Interviewer: The target is a bacterial beta-ketoacyl-ACP reductase, possibly just one domain of it: MKMNGKVAIVTGGARGIGAAASKVLGQRGARVIVNYLNNKDAAETVVTEIKAFGGDAAAFQADVRDDVVCGR

The starting nanobody, numbered sequentially along its chain, is: EVQLVESGGGLVQPGGSLRLSCAASGGTISNSVMGWFRQAPGKEREFVAAIDISKGSTAYADSVKGRFTISADNSKNTAYLQMNSLKPEDTAVYYCAKYRSFNQLDWGQGTLVTVSS

Co-folded model of the target and the binder:
């Protein structure tokens, strides 16, 4: 599925499976919000790689456990 | 549009080192993301390394971590790729890229690196 510039929010997107998902979404043309709680450096590393491919990304700090994240 | 010119490629023995340069003109690299990619014959272009110059954040492909270092010198408007412990599988044309905006990259023409006995 091509993302065509749609916004994707990846919870835990700075590490593990979440980091891999963020990168793949960016490579598929998504604009990626890389969510993290404590590890800003890891999130910024993912953002940097996505931008190198020409994708758009930003790191976003939020505790999204049981929380409502108002992103559409 | 920024023009990017890579240099520093060549023939090197396995285990050797090279430093690639990516000189920019027509615009500054400050506050930008710079990246290195490579393409071996018959293969797709693959990501090597990137740096967000304003933040100092770097990213590396797993295959080059610990061996390659990306850096930039704003006063020379140049990004660098230091390549150590080179292997035959590092043989490729290396391309520099600069992020301009979503889906807009400036690309260099490439520099050939050959790692062979």
């Amino acid at each position: 599925m091509k993302m065509n510039g749609k916004v994707a929010i990846v919870t835990g997107g700075a590490r593990g499976i979440g980091a891999a998902a963020s990168k793949v979404l960016g490579q598929r043309g998504a604009r990626v919000i890389v969510n993290y709680l404590n590890n800003k450096d890891a999130a910024e590393t993912v953002v940097t790689e996505i931008k190198a491919f020409g994708g758009d990304a930003a790191a976003f700090q939020a505790d999204v456990r049981d929380d409502v994240v108002c992103g559409r | 549009e920024v023009q990017l010119v890579e240099s520093g490629g060549g023939l090197v023995q396995p285990g050797g080192s090279l430093r690639l340069s990516c000189a920019a003109s027509g615009g500054t690299i400050s506050n930008s993301v710079m990246g290195w990619f490579r393409q071996a014959p018959g293969k797709e272009r693959e990501f090597v390394a990137a740096i967000d110059i304003s933040k100092g954040s770097t990213a590396y492909a797993d295959s080059v971590k610990g061996r390659f270092t990306i850096s930039a010198d704003n006063s020379k408007n140049t990004a660098y790729l230091q390549m150590n412990s080179l292997k035959p599988e590092d043989t490729a044309v290396y391309y520099c890229a600069k992020y301009r905006s979503f889906n807009q990259l400036d690309w260099g023409q490439g520099t050939l690196v050959t790692v062979s006995s």

Designer: All structures and effects here come from computation, not from experiment.

Interviewer: What does p.Ala50Thr + p.Tyr99Ser do?

Designer: It is predicted to bind much more weakly. Ala50 in CDR2 originally grazes target Thr48 and Ala52, while Tyr99 in CDR3 rests against target Lys51 and Gly54. The variant has no reliable pose, so I can't describe new contacts or separate the two mutations. The starting design remains the running best.

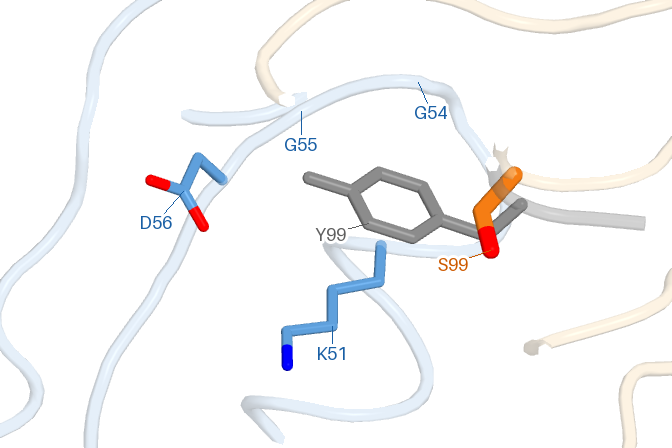
Binder p.Tyr99Ser is shown near target Lys51, Gly54, Gly55 and Asp56, with the old side chain gray, the new one orange and target residues blue. Here and below, any dashes link polar atoms that lie close in one sampled model; the text counts only contacts that most of the models share.

Interviewer: And p.Tyr99Arg?

Designer: Predicted binding is much tighter. Arginine keeps the packing against target Lys51 and trades the Gly54 contact for a hydrogen bond to the target's Gly55 backbone and a salt bridge with its Asp56. A long, positive side chain probably suits this spot because it can lie along the lysine and still reach the acid. This becomes the running best.

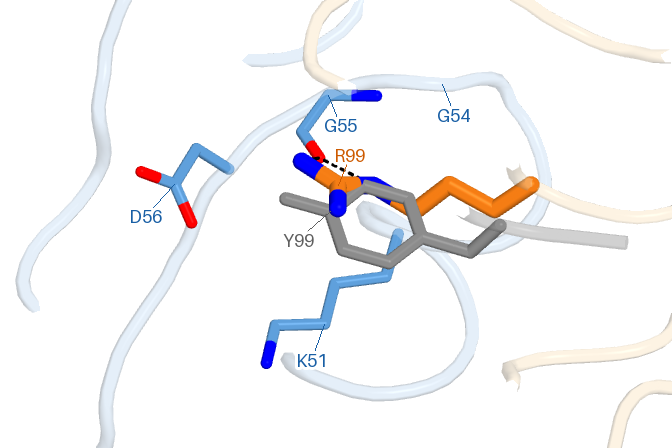
Binder p.Tyr99Arg is shown with target Lys51, Gly54, Gly55 and Asp56.

Interviewer: How does p.Val33Met + p.Phe102Tyr compare with that?

Designer: The pair is predicted to bind far more weakly and is dropped. In CDR1, Met33 keeps valine's contacts with target Lys51 and Ala52 and adds Thr48. In CDR3, Tyr102 hydrogen-bonds to the target's Gly29 backbone and still meets Gly55 and Asp56, but loses phenylalanine's packing on Gly5 and Arg31. The hydroxyl may displace the ring, though either mutation could be responsible.

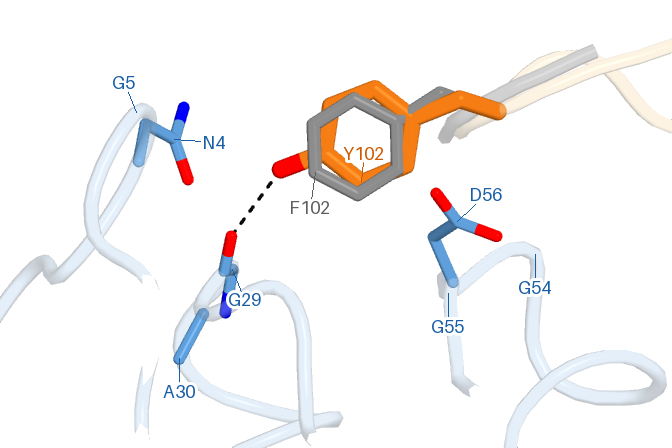
Binder p.Phe102Tyr is shown among target Gly5, Gly29, Gly55, Asp56 and their neighbors.

Interviewer: What about p.Thr58Ala + p.Arg99Tyr?

Designer: Much weaker binding is predicted, so Arg99 stays. In CDR2, Ala58 preserves threonine's hydrogen bond to target Thr45, which uses the binder's backbone. Tyr99 packs against target Lys51 and Gly54 and even bonds to the Gly55 backbone, but it cannot form the salt bridge with Asp56. That loss is the likeliest cause.

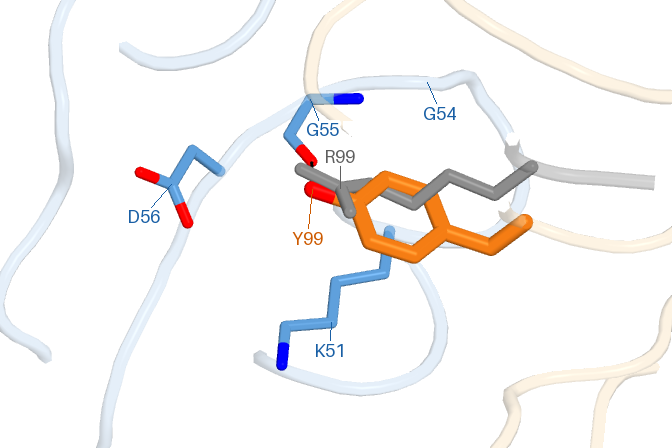
Binder p.Arg99Tyr is shown beside target Lys51, Gly54, Gly55 and Asp56.

Interviewer: The next step is p.Ala50Ser + p.Ile51Leu.

Designer: This variant is predicted to bind far more weakly and is set aside. Both CDR2 residues start with only glancing contacts, Ala50 with target Thr48 and Ala52, and Ile51 with target Thr48. No dependable pose emerges afterward, so contacts can't explain the drop.

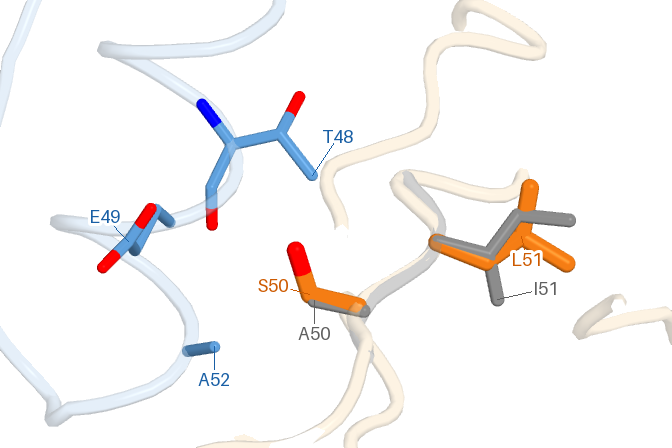
Binder p.Ala50Ser + p.Ile51Leu is laid onto the earlier design's pose near target Thr48, Glu49 and Ala52.

Interviewer: What happens with p.Ser57Thr + p.Leu105Val?

Designer: Predicted binding is about the same, and the running best stands. In CDR2, Thr57 packs against target Glu44, which serine only brushes. In CDR3, the shorter Val105 loosens leucine's contact with target Phe53 and Gly54. A small gain may offset a small loss, or neither may matter much.

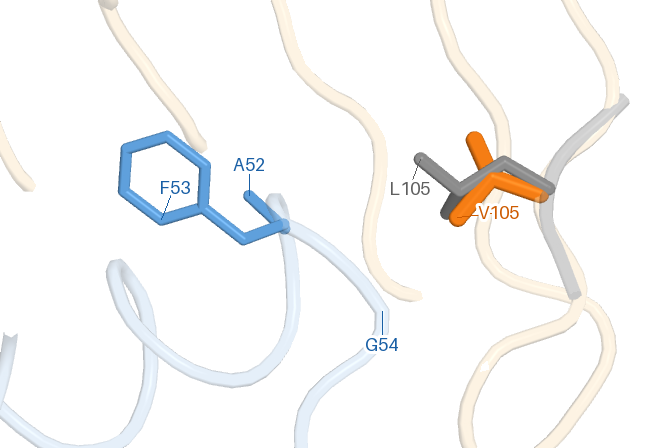
Binder p.Leu105Val is shown with target Ala52, Phe53 and Gly54.

Interviewer: And p.Asn103Tyr alone?

Designer: It is predicted to bind about as tightly, so it isn't kept. This CDR3 position retains its backbone-to-backbone hydrogen bond with target Gly54. The tyrosine adds packing on target Gly29, Gly54 and Gly55, plus a hydrogen bond to the Gly26 backbone. The contacts don't reveal why these additions bring no clear benefit.

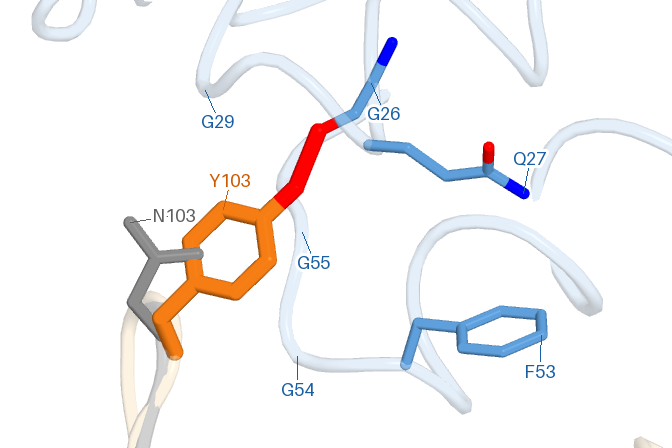
Binder p.Asn103Tyr is shown near target Gly26, Gly29, Gly54 and Gly55.

Interviewer: How does p.Ser57Thr + p.Arg99Tyr fare?

Designer: The prediction is much weaker binding, and neither mutation is retained. Thr57 settles against target Glu44 and Thr45. Tyr99 touches target Lys51 and Gly54 but loses arginine's links to Gly55 and Asp56. Since Thr57 appeared earlier with no net harm, position 99 is the stronger suspect.

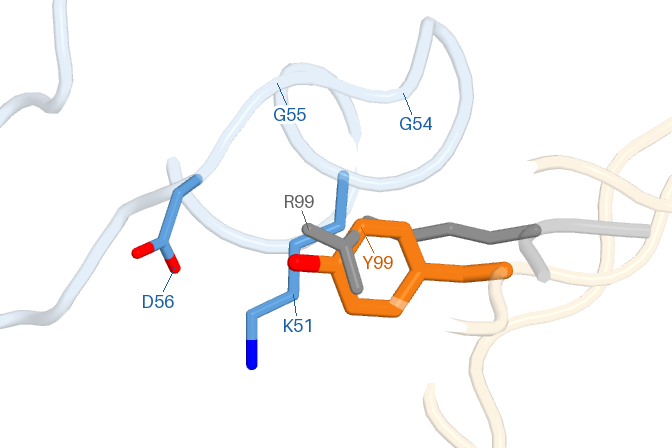
Binder p.Arg99Tyr is drawn with target Lys51, Gly54, Gly55 and Asp56.

Interviewer: What does p.Arg99Lys + p.Leu105Met give?

Designer: Little change in predicted binding, so the running best holds. Lys99 lacks the hydrogen bond to target Gly55 but packs along Lys51, Gly54 and Gly55 and keeps the Asp56 salt bridge. Met105 covers target Phe53 and Gly54 as leucine does, adding Ala52. Binder Asp52 also gains a salt bridge with target Lys51. That could mask a loss, but the result suggests that positive charge is what counts at 99.

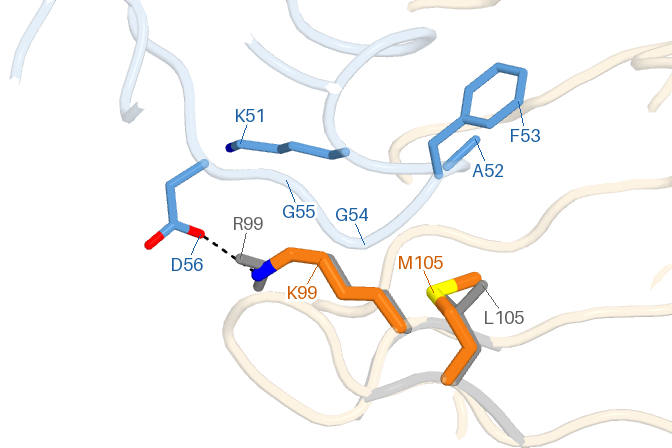
Binder p.Arg99Lys + p.Leu105Met is shown along target Lys51 through Asp56.

Interviewer: Now p.Ser57Thr + p.Thr58Ala.

Designer: Binding is predicted to be essentially unchanged, and the pair isn't carried forward. Thr57 again leans on target Glu44, while Ala58 loses the backbone hydrogen bond and only skims target Thr45. This stretch of CDR2 seems tolerant, which supports blaming Tyr99 when it accompanied either mutation.

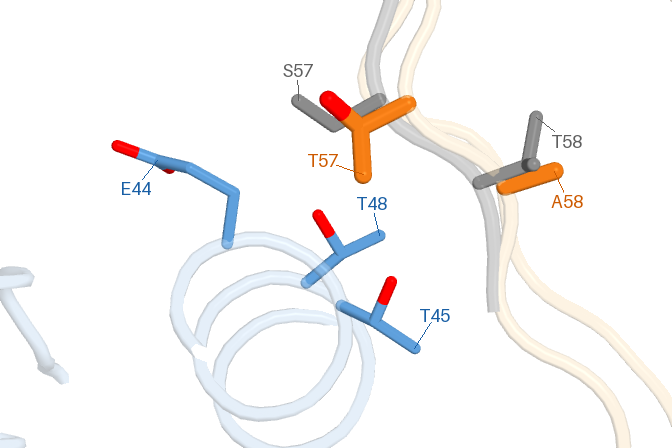
Binder p.Ser57Thr + p.Thr58Ala is shown beside target Glu44, Thr45 and Thr48.

Interviewer: And p.Arg99Tyr + p.Asn103Gly?

Designer: That design is predicted to bind much more weakly and is discarded. Gly103 maintains the backbone bond with target Gly54, which needs no side chain. Tyr99 rests on target Lys51 and Gly54, without arginine's bonds to Gly55 and Asp56. Glycine's flexibility might contribute, but the missing salt bridge fits every return to tyrosine.

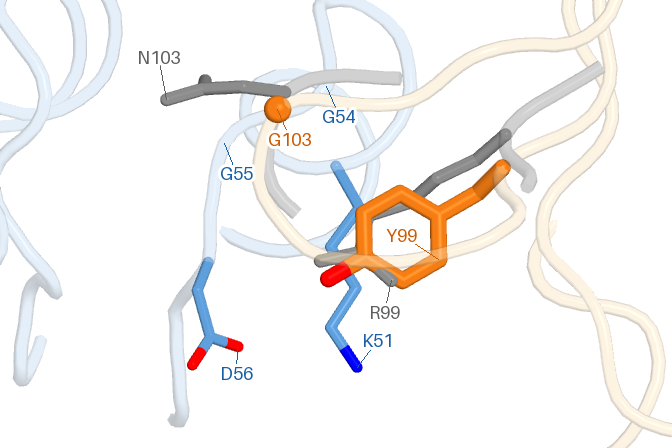
Binder p.Arg99Tyr + p.Asn103Gly is shown with target Lys51, Gly54, Gly55 and Asp56.

Interviewer: What about p.Ile51Leu by itself?

Designer: Predicted binding hardly moves, so Ile51 stays. Either side chain just grazes target Thr48, although binder Ala50 now packs against that residue. Because leucine is tolerated alone, the earlier drop with p.Ala50Ser + p.Ile51Leu probably comes from the serine or from the combination.

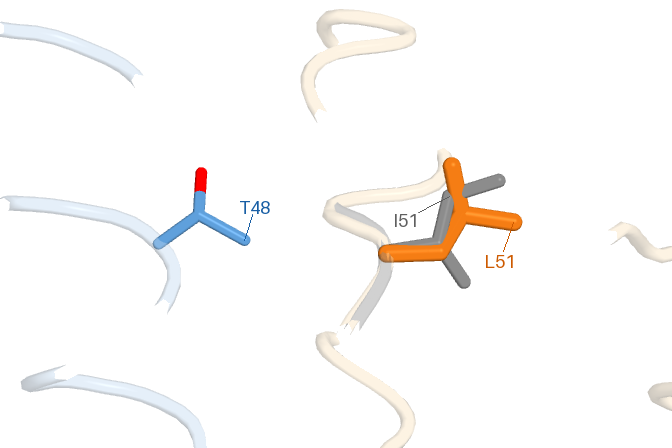
Binder p.Ile51Leu is shown next to target Thr48.

Interviewer: What does p.Ala50Gly + p.Asn103Tyr do?

Designer: It is predicted to bind more tightly and becomes the running best. Gly50, like alanine, only brushes target Thr48 and Ala52. Tyr103 bonds to the target's Gly26 and Gly54 backbones and packs on Gly54 and Gly55, as it did alone, but now meets Met1 and Phe53 in place of Gly29. Meanwhile, binder Phe47 loses its contact with target Phe53. As Tyr103 alone made no clear difference, removing the methyl at 50 may let the binder settle in a way that suits the ring. Gly50 is untested on its own.

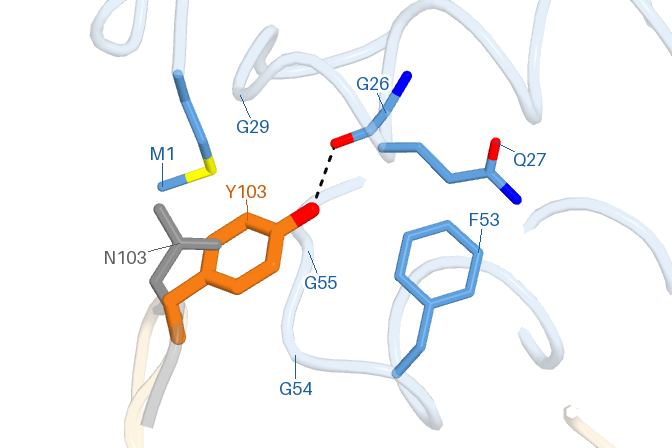
Binder p.Asn103Tyr is shown with target Met1, Gly26, Phe53, Gly54 and Gly55.

Interviewer: From there, how does p.Val33Arg + p.Phe102Tyr fare?

Designer: Far weaker binding is predicted, and it goes no further. Beforehand, Val33 sits against target Lys51 and Ala52, and Phe102 spans target Gly5, Gly29, Arg31, Gly55 and Asp56. The variant yields no trustworthy pose. Arginine could be repelled by target Lys51, but Tyr102 also features in both weakened pairs, so the blame is unresolved.

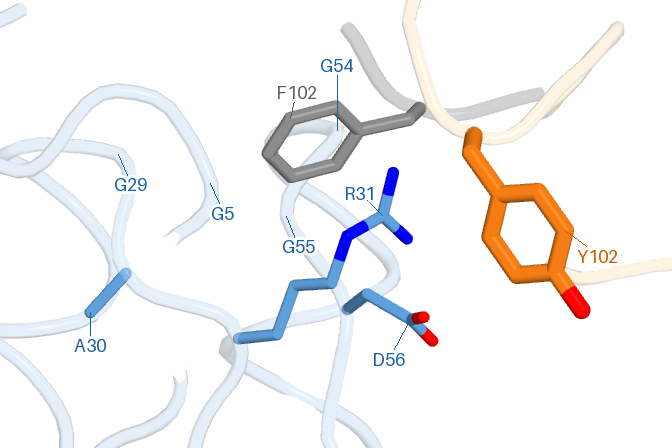
Binder p.Phe102Tyr is laid onto the earlier design's pose near target Gly5, Gly29, Arg31, Gly55 and Asp56.

Interviewer: And p.Thr58Ser + p.Tyr103Ser?

Designer: The pair is predicted to bind more weakly, leaving the running best in place. Ser58 loses the backbone hydrogen bond to target Thr45. Ser103 keeps the backbone bond to target Gly54 but gives up the ring's packing and the bond to Gly26. Given the earlier tolerance at 58, I suspect the lost ring, though this step doesn't isolate it.

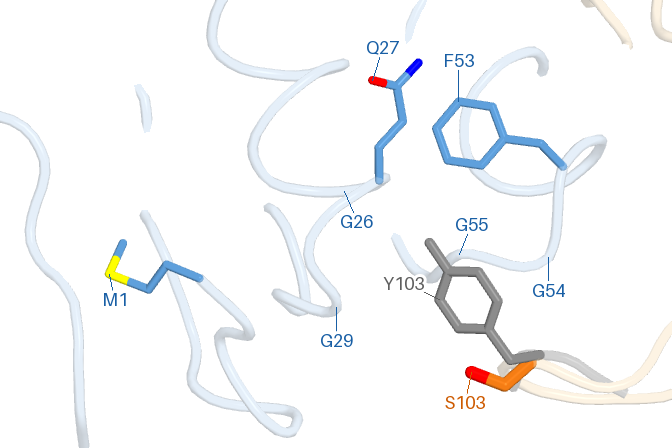
Binder p.Tyr103Ser is shown near target Met1, Gly26, Phe53, Gly54 and Gly55.

Interviewer: What about p.Tyr103Leu?

Designer: Predicted binding is weaker, so Tyr103 stays. Leucine retains only the backbone bond to target Gly54, and binder Phe102 loses its contact with target Gly29. With Gly50 present, hydrophobic bulk alone apparently cannot replace a flat ring tipped with a hydroxyl.

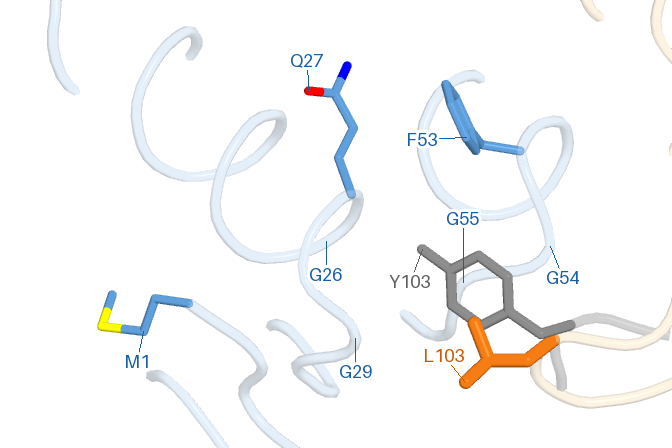
Binder p.Tyr103Leu is drawn with target Met1, Gly26, Phe53, Gly54 and Gly55.

Interviewer: Which design is best overall?

Designer: The one carrying p.Ala50Gly + p.Tyr99Arg + p.Asn103Tyr. It is predicted to bind much more tightly than the start, with moderate confidence in the modelled interface.

Its sequence is: EVQLVESGGGLVQPGGSLRLSCAASGGTISNSVMGWFRQAPGKEREFVAGIDISKGSTAYADSVKGRFTISADNSKNTAYLQMNSLKPEDTAVYYCAKRRSFYQLDWGQGTLVTVSS

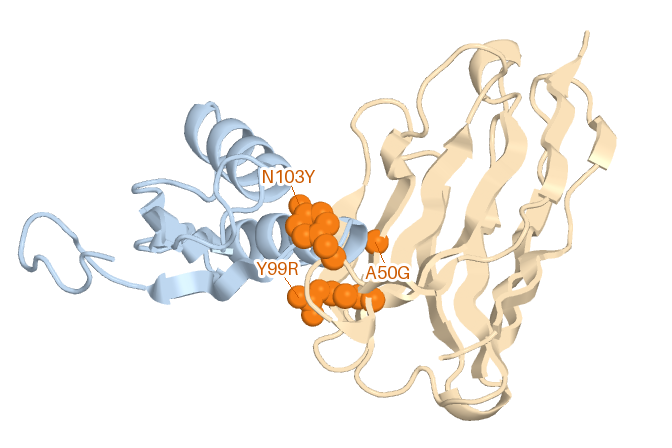
The whole final complex is shown with the target pale blue, the binder pale orange and side chains that differ from the start as orange spheres.

Interviewer: What does this target want from a binder?

Designer: The predictions favor, above all, a long positive side chain at binder position 99 that reaches target Asp56. Arginine has the clearest support, and lysine looks comparable. They also favor Tyr103 together with Gly50, with the tyrosine covering target Met1 and the Phe53 to Gly55 stretch and bonding to Gly26.

Around that core, binder Phe102 lies across the target's glycine-rich loops and Arg31, while Val33, Phe37, Phe47 and Leu105 provide nonpolar contact along the helix spanning target Glu49 to Phe53. Binder Lys55 pairs with target Glu44. Of these, Phe37, Phe47 and Lys55 are never varied, so their importance is unknown. Binder positions 51, 57, 58 and 105 appear to accept modest changes.

The predictions argue against tyrosine at 99, and against leucine or probably serine at 103 once Gly50 is present. Serine at 99, serine or threonine at 50, methionine or arginine at 33 and tyrosine at 102 also deserve caution, although each appears only alongside another mutation.